# Fitting a nanobody to the helix, strands and loops of NrdH-redoxin

This site on NrdH-redoxin mixes small hydrophobic side chains with charged residues and exposed backbone. A binder has to cover the greasy parts without leaving polar groups cut off from water and short of a hydrogen-bond partner. The structures and binding changes here are computed predictions, not observations.

Target: MSGESGTLVVYTTTHCSDCRLAKAVLAETGTPYRHVNLDESPEAAATVMALNGGYRSVPTLVFPDGRVLVEPSRRELLEALKTMQRGA

Starting nanobody: EVQLVESGGGLVQAGGSLGLSCSASGLTSSIDIMGWYRQAPGKQREFVARIYYSGGTHYADTVKGRFTISRDNAKNTVYLQMNSLKPEDTAVYYCSSVPDLYSGYWGQGTLVTVSS

Structure prediction before any mutation:
């Protein structure tokens, strides 16, 4: 699955308040993203763990430039989104 | 079935250099993301470097300018060139491979010891 640049991927679970916060920020900023819910696709836990040093933490956001944010605050996510737009 | 094998670890003096490699076998498709993580004794595993199939890279702040990640897509192999090594770089280094959104794999690790 090469060529995923330009699309942010967000890994979540269904009952996750931090995930809801991250989605709200993405909606607020008009940022398109691909959503992967681990409750619907449990095999994706292996991806999250491979990106997160072995931890199954959500939300985990994979940016097109290779940055990975785990459980970011609103401020951290907004700053990463600004950098993504400038560095693109 | 899928196996990631790291090599290149060893003992090196502070200020020295070491090259690591990691080969992925058992995969017939390209690997989107490959990376390196490390775990020092008593610490959590931490991110070191990541490289996309297209060649895009990202580094932890603690290694920027000293470490270089690269990959050979035909061989499904990722490399980590480590220069200007410090004792705090001592760790077991693990490679990871993320072929797609739904799979991820780890190697067994290779020990790097940097003596002062």
């Amino acid at each position: 699955m090469s060529g995923e640049s330009g699309t942010l991927v967000v890994y979540t679970t269904t009952h996750c308040s931090d995930c809801r916060l991250a989605k709200a920020v993405l909606a607020e900023t008009g940022t398109p993203y691909r959503h992967v819910n681990l409750d619907e696709s449990p095999e994706a836990a292996a991806t999250v763990m491979a990106l997160n040093g072995g931890y199954r933490s959500v939300p985990t956001l994979v940016f097109p430039d290779g940055r990975v944010l785990v459980e970011p605050s609103r401020r951290e996510l907004l700053e990463a989104l600004k950098t993504m737009q400038r560095g693109a | 079935e899928v196996q990631l094998v790291e090599s290149g670890g060893g003992l090196v003096q502070a200020g020295g250099s070491l090259g690591l490699s990691c080969s992925a076998s058992g995969l017939t498709s390209s690997i989107d993301i490959m990376g390196w993580y490390r775990q020092a004794p008593g610490k959590q595993r931490e991110f070191v470097a990541r490289i996309y199939y297209s060649g895009g890279t990202h580094y932890a702040d603690t290694v920027k300018g000293r470490f270089t990640i690269s990959r050979d897509n035909a061989k499904n192999t990722v490399y980590l060139q480590m220069n200007s090594l410090k004792p705090e770089d001592t760790a077991v280094y693990y490679c990871s491979s993320v072929p797609d959104l739904y799979s991820g794999y780890w190697g067994q690790g290779t020990l790097v010891t940097v003596s002062s």

Numbering is sequential along each chain, with no antibody scheme. Initially, CDR3 and framework residues Y37 and W106 lie against the target helix bearing T47, A50 and L51, while CDR2 meets the region around target G66. Each candidate is built on and compared with the parent, the best design at that point. All edits are on the binder.

## CDR3 along the helix, with CDR1 alongside

The first candidate, D to E at position 32 with L to I at position 101, is predicted to impair binding. In the parent, CDR1's D32 only grazes target S2 and E4. CDR3's L101 rests on target V9 and R34, and its backbone hydrogen-bonds to Y11 and T47. The variant has no reliable pose. Isoleucine branches nearer the backbone and might disturb those bonds, but either edit could be responsible.

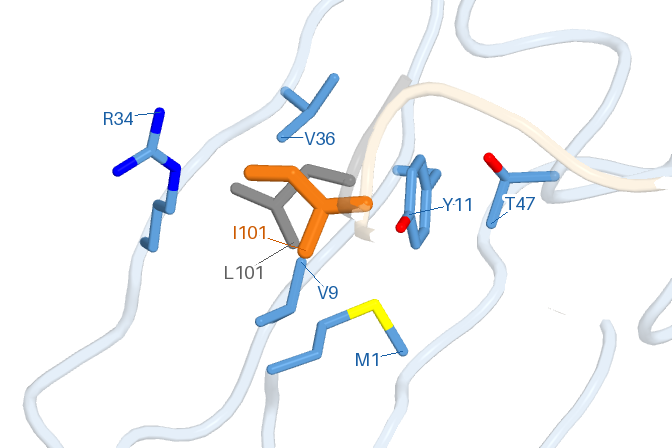
L to I at position 101 near target V9, Y11, R34 and T47, with the old side chain gray, the new one orange and target residues blue. These views use one predicted model apiece and draw its polar contacts as dashes; the text goes by what most predictions agree on, which may be fewer bonds.

According to the structural model, D to M at position 32 with V to T at position 98 decreases binding. CDR3's V98 sits against target L51, so threonine brings a hydroxyl to a hydrophobic contact, while methionine removes the charge at 32. Without a dependable pose, neither explanation can be checked.

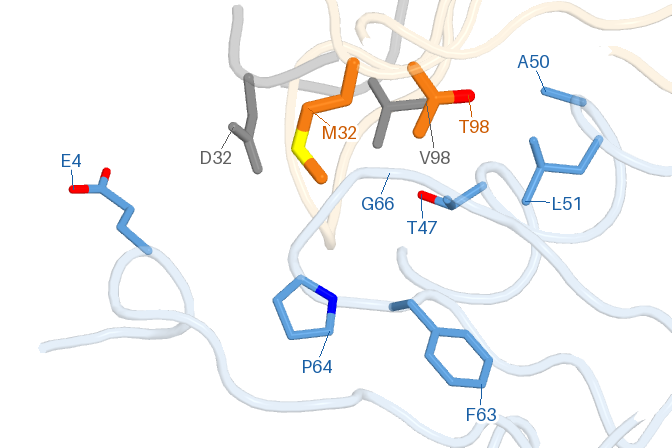
V to T at position 98 and D to M at position 32, with target E4, T47, A50 and L51.

Versus the parent, the candidate with L to E at position 101 and G to A at position 104 is probably the weaker binder. Glutamate could in principle pair with target R34, but it also puts charge where leucine covers V9. CDR3's G104 skims target A46, T47 and A50. The model cannot place this variant confidently.

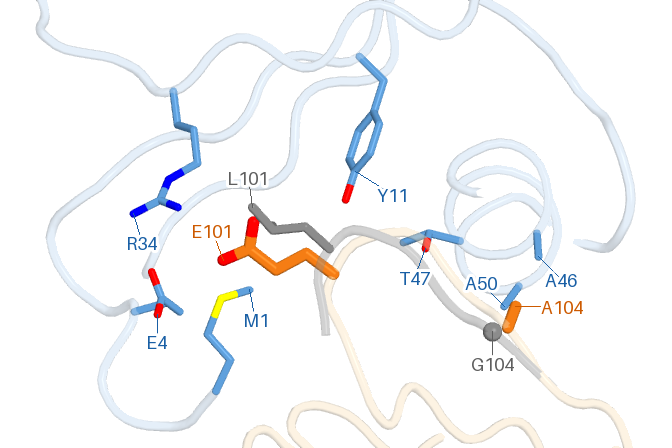
L to E at position 101 and G to A at position 104, laid onto the parent's pose near target Y11, R34, A46 and T47.

Checked in silico, S to R at position 97 with G to D at position 104 looks like a downgrade. Both original CDR3 residues are small and lie lightly against target A50. Larger, charged groups plausibly suit this alanine-rich helix face poorly, though no clear pose emerges.

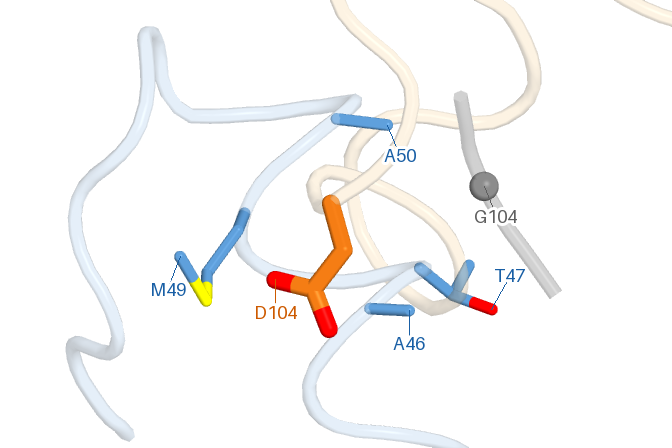
G to D at position 104, laid onto the parent's pose beside target A46, T47, M49 and A50.

Next, S to V at position 30 with L to M at position 101 leaves predicted binding about the same. CDR1's position 30 makes no lasting contact in either form. M101 keeps leucine's packing and backbone bonds and also reaches target M1, suggesting that a flexible hydrophobe fits here. Binder D32 gains a bond to the target S2 backbone, and binder Y52 switches its backbone partner from F63 to G66. The parent stays.

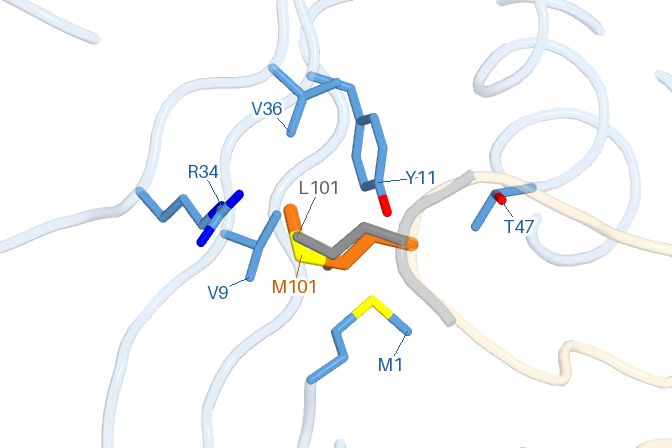
L to M at position 101, with target M1, V9, Y11, R34 and T47.

According to the model, G to A at position 104 alone decreases binding. Glycine's light touch on the target helix gives way to an uncertain pose, so even an added methyl group is unfavorable in this parent.

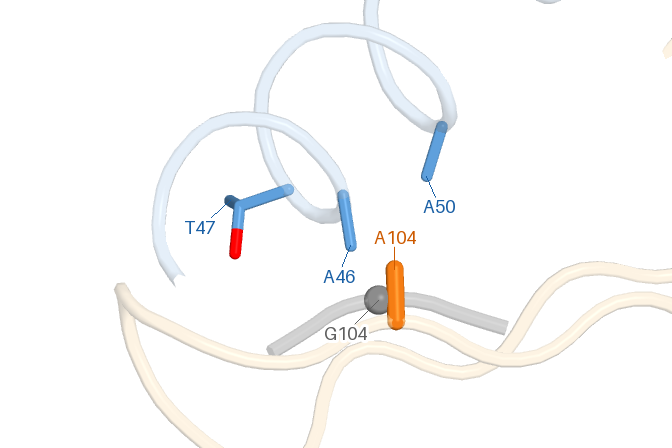
G to A at position 104 beside target A46, T47 and A50.

## CDR2 and the neighboring loops

Versus the parent, Y to V at position 52 with G to A at position 104 probably gives the stronger binder. CDR2's Y52 bonds to the target F63 backbone and lies on G66, whereas V52 packs against D65. A104 now rests on target A46. Binder D32 gains a bond to the target S2 backbone, and framework Q44 bonds to target Y55. Binder Y37 and V98 lose their packing on target L51, and binder S96 loses its bond to A50.

Since A104 alone scores against the design in the model, valine makes the difference here, perhaps by letting the nanobody settle differently. Valine without A104 is untested. Both edits go into the new parent.

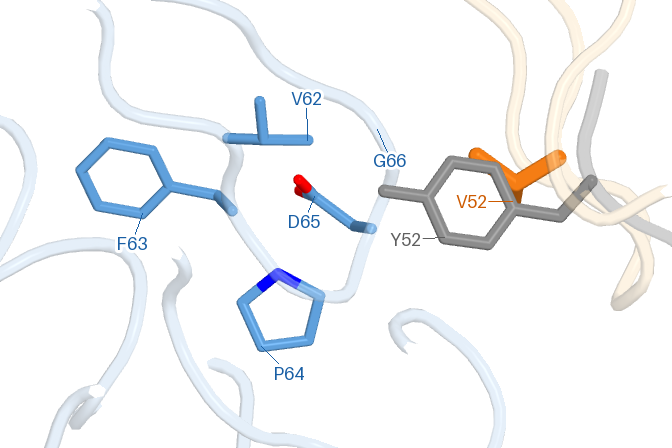
Y to V at position 52, with target F63, P64, D65 and G66.

In silico, I to Y at position 33 with S to T at position 103 looks like a large downgrade. CDR1's I33 packs on target L51, and the backbone of CDR3's S103 bonds to target T47. Both replacements add bulk near the helix and might crowd it, but the pose is too uncertain to tell.

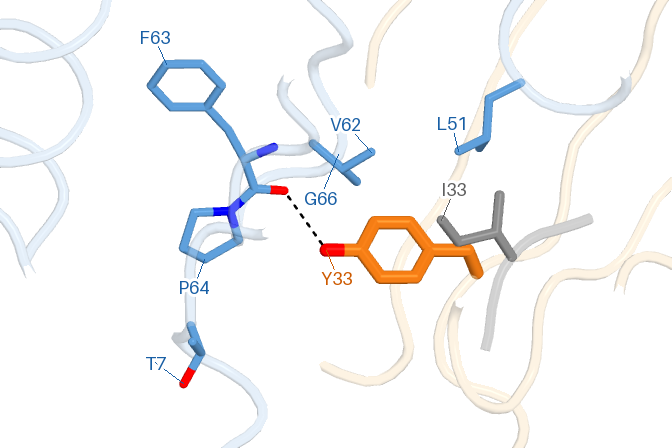
I to Y at position 33, with target L51, V62, F63 and G66.

Changing only S to I at position 103 is predicted to impair binding badly, again with no trustworthy pose. Isoleucine still has the backbone groups that serine uses to bond to target T47, so its branched side chain may interfere with the loop shape that presents them.

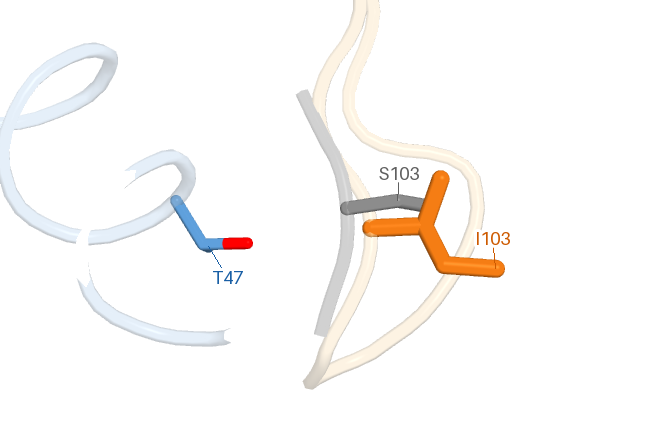
S to I at position 103 beside target T47.

According to the model, V to L at position 52 with Y to F at position 102 sharply decreases binding. Leucine lengthens the side chain against target D65. Phenylalanine removes the hydroxyl from a CDR3 ring that lies on target V36, S41 and E43, a partly polar patch. No settled pose shows which change matters.

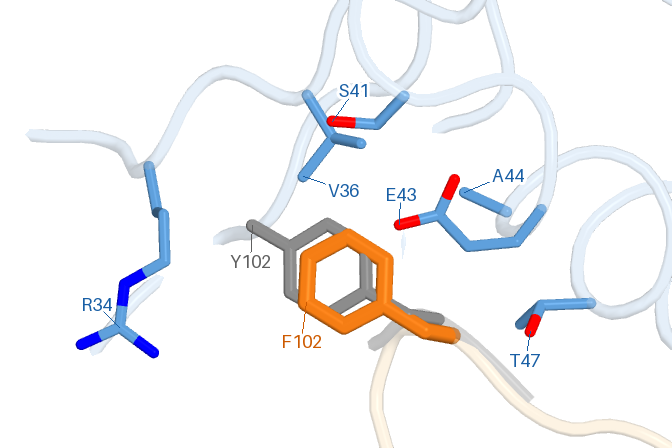
Y to F at position 102, with target V36, S41, E43 and A44.

Versus the parent, P to N at position 99 probably makes a far weaker binder. This CDR3 proline has no persistent target contact, and the variant cannot be placed reliably. The contacts offer no explanation, though an effect on loop shape is possible.

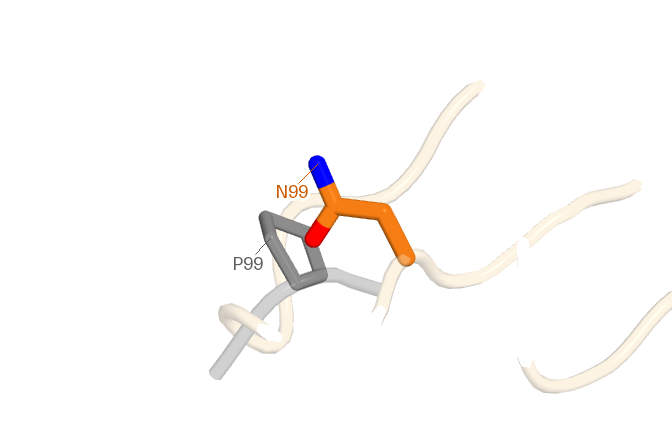
P to N at position 99, with no target residue close enough to draw.

Checked in silico, G to P at position 56 looks like an upgrade. CDR2's glycine only brushes target D65, while proline packs against it. The added surface may help, as may a stiffer loop. P56 joins the parent.

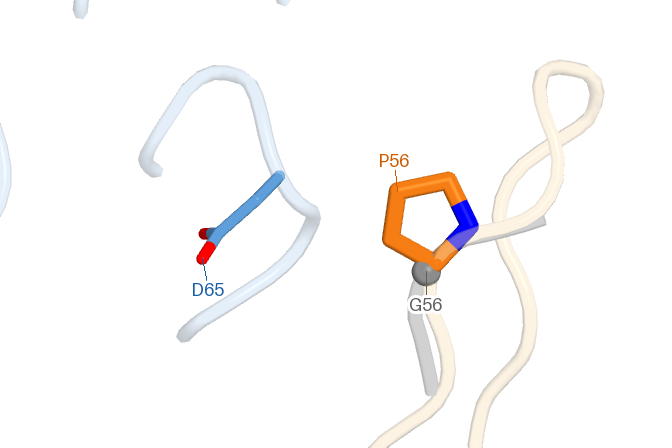
G to P at position 56 beside target D65.

## CDR3 and the target's N-terminus

P to V at position 99 is predicted to improve binding greatly. Proline just reaches target M1 in this parent, and valine has no lasting contact at all. Around it, binder V98 gains packing on target T47 and L51, and the backbone of binder D100 bonds to T47. Binder I33 and A104 lose their packing on target L51 and A46, respectively.

The benefit therefore seems indirect. Valine favors an extended backbone and may position its neighbors well. Simply removing proline is unlikely to be enough, given asparagine's result in the previous parent. V99 is carried forward.

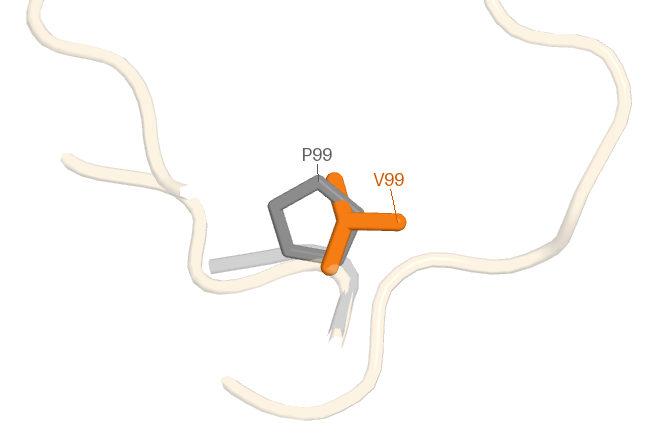
P to V at position 99, with no target residue within drawing range.

According to the model, D to G at position 32 with S to G at position 103 greatly decreases binding. By now D32 packs on target M1 and S2, bonding to both backbones and to the S2 side chain. G32 gives all of that up, and binder L101 also loses contact with M1. G103 keeps the backbone bond to target T47. That points toward position 32, although added flexibility at 103 could contribute.

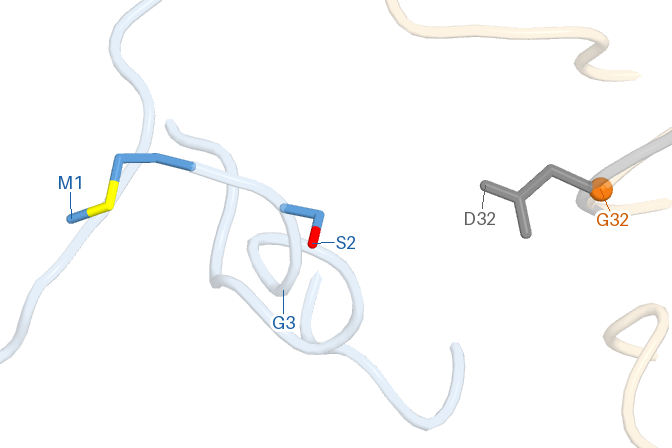
D to G at position 32, with target M1, S2 and G3.

Versus the parent, Y to R at position 102 probably gives a much weaker binder. Tyrosine now lies across target S41, E43 and A44. Arginine might be expected to pair with E43, but no convincing pose results. A flexible, charged chain may be a poor substitute for the flat ring.

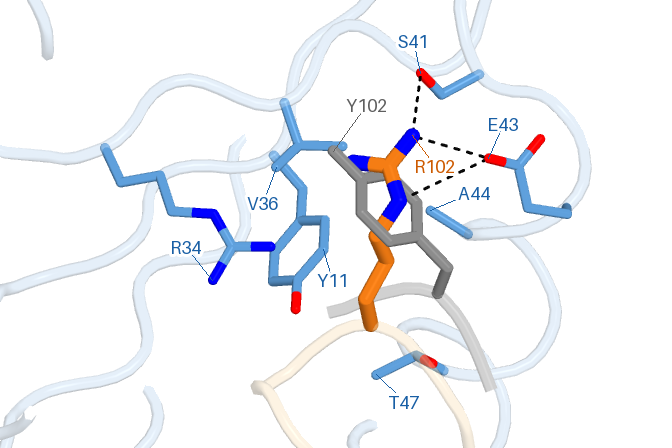
Y to R at position 102, with target R34, S41, E43 and A44.

## CDR2 and the edges of the site

In silico, D to I at position 32 with V to N at position 52 looks like a major downgrade. Isoleucine cannot replace aspartate's side-chain hydrogen bonds and loses contact with the target's N-terminus. V52 touches the target only lightly in this parent, whereas N52 bonds to the P64 backbone and packs on D65. However, binder R50 loses its bond to the target G66 backbone, and binder H58 loses its packing on D65. The new bond evidently does not offset the combined losses.

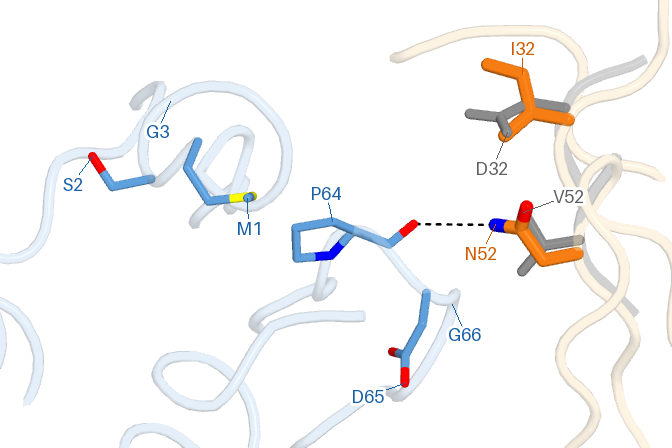
V to N at position 52 and D to I at position 32, with target M1, S2, P64 and D65.

P to Q at position 56 with S to N at position 96 is predicted to improve binding. Glutamine keeps the packing on target D65, so proline's rigidity appears dispensable in this pairing. CDR3's S96 only skims target A50, while the longer N96 bonds to its backbone. Binder D32 and A104 lose packing on target M1 and T47, respectively. The new bond is a plausible source of the gain, but the edits are not separated. Both are kept.

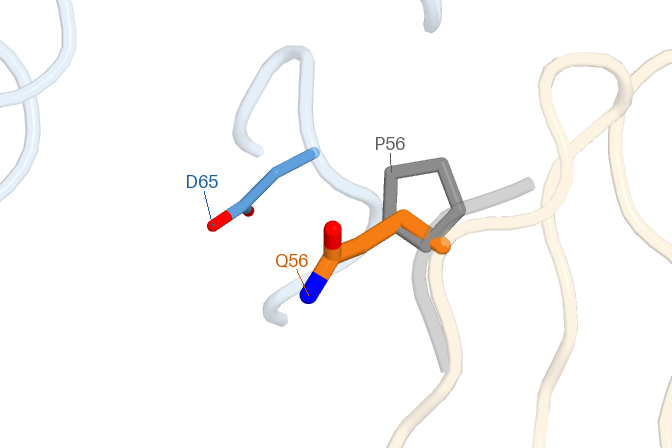
P to Q at position 56 beside target D65.

## What the target wants

That last candidate is the best overall, with a confidently modelled interface and far better predicted binding than the start. It carries V52, Q56, N96, V99 and A104.

Final nanobody: EVQLVESGGGLVQAGGSLGLSCSASGLTSSIDIMGWYRQAPGKQREFVARIVYSGQTHYADTVKGRFTISRDNAKNTVYLQMNSLKPEDTAVYYCNSVVDLYSAYWGQGTLVTVSS

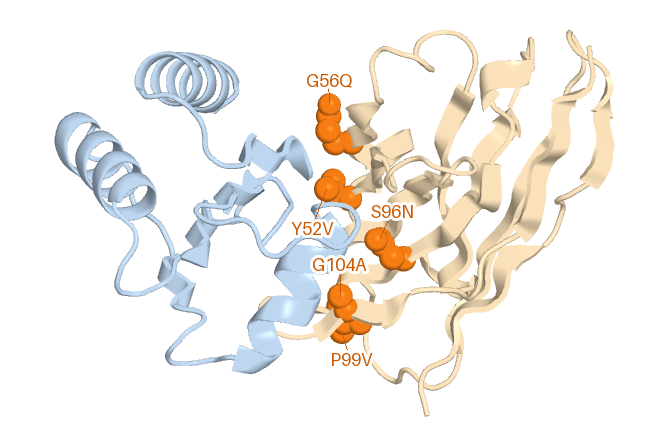
The final complex, with the target pale blue, the binder pale orange and side chains that differ from the start shown as orange spheres.

The predictions favor a CDR3 that presents the backbones of D100, L101 and S103 to target T47. Position 98 suits a hydrophobe against target T47 and L51, and position 101 suits leucine or methionine over V9 and R34. Tyrosine is favored at 102, serine at 103 and valine at 99, even though V99 has no steady target contact.

Around that core, the model favors polar side chains that reach target backbone: D32 to M1 and S2, Y37 to A50 and L51, N96 to A50, R50 to L51 and G66, and H58 to D65 and R67. Compact V52 and either proline or glutamine at 56 pack on target D65. Framework Q44, R45 and W106 cover target Y55, G53 and A50, though framework contacts are untested by edits.

The predictions argue against isoleucine at 103, arginine at 102 and asparagine at 99. Replacing D32 or adding charge at 97, 101 or 104 also looks unfavorable, although that evidence comes from paired edits. Treat A104 as dependent on context, since it is predicted to hurt alone yet belongs to an improved design alongside V52.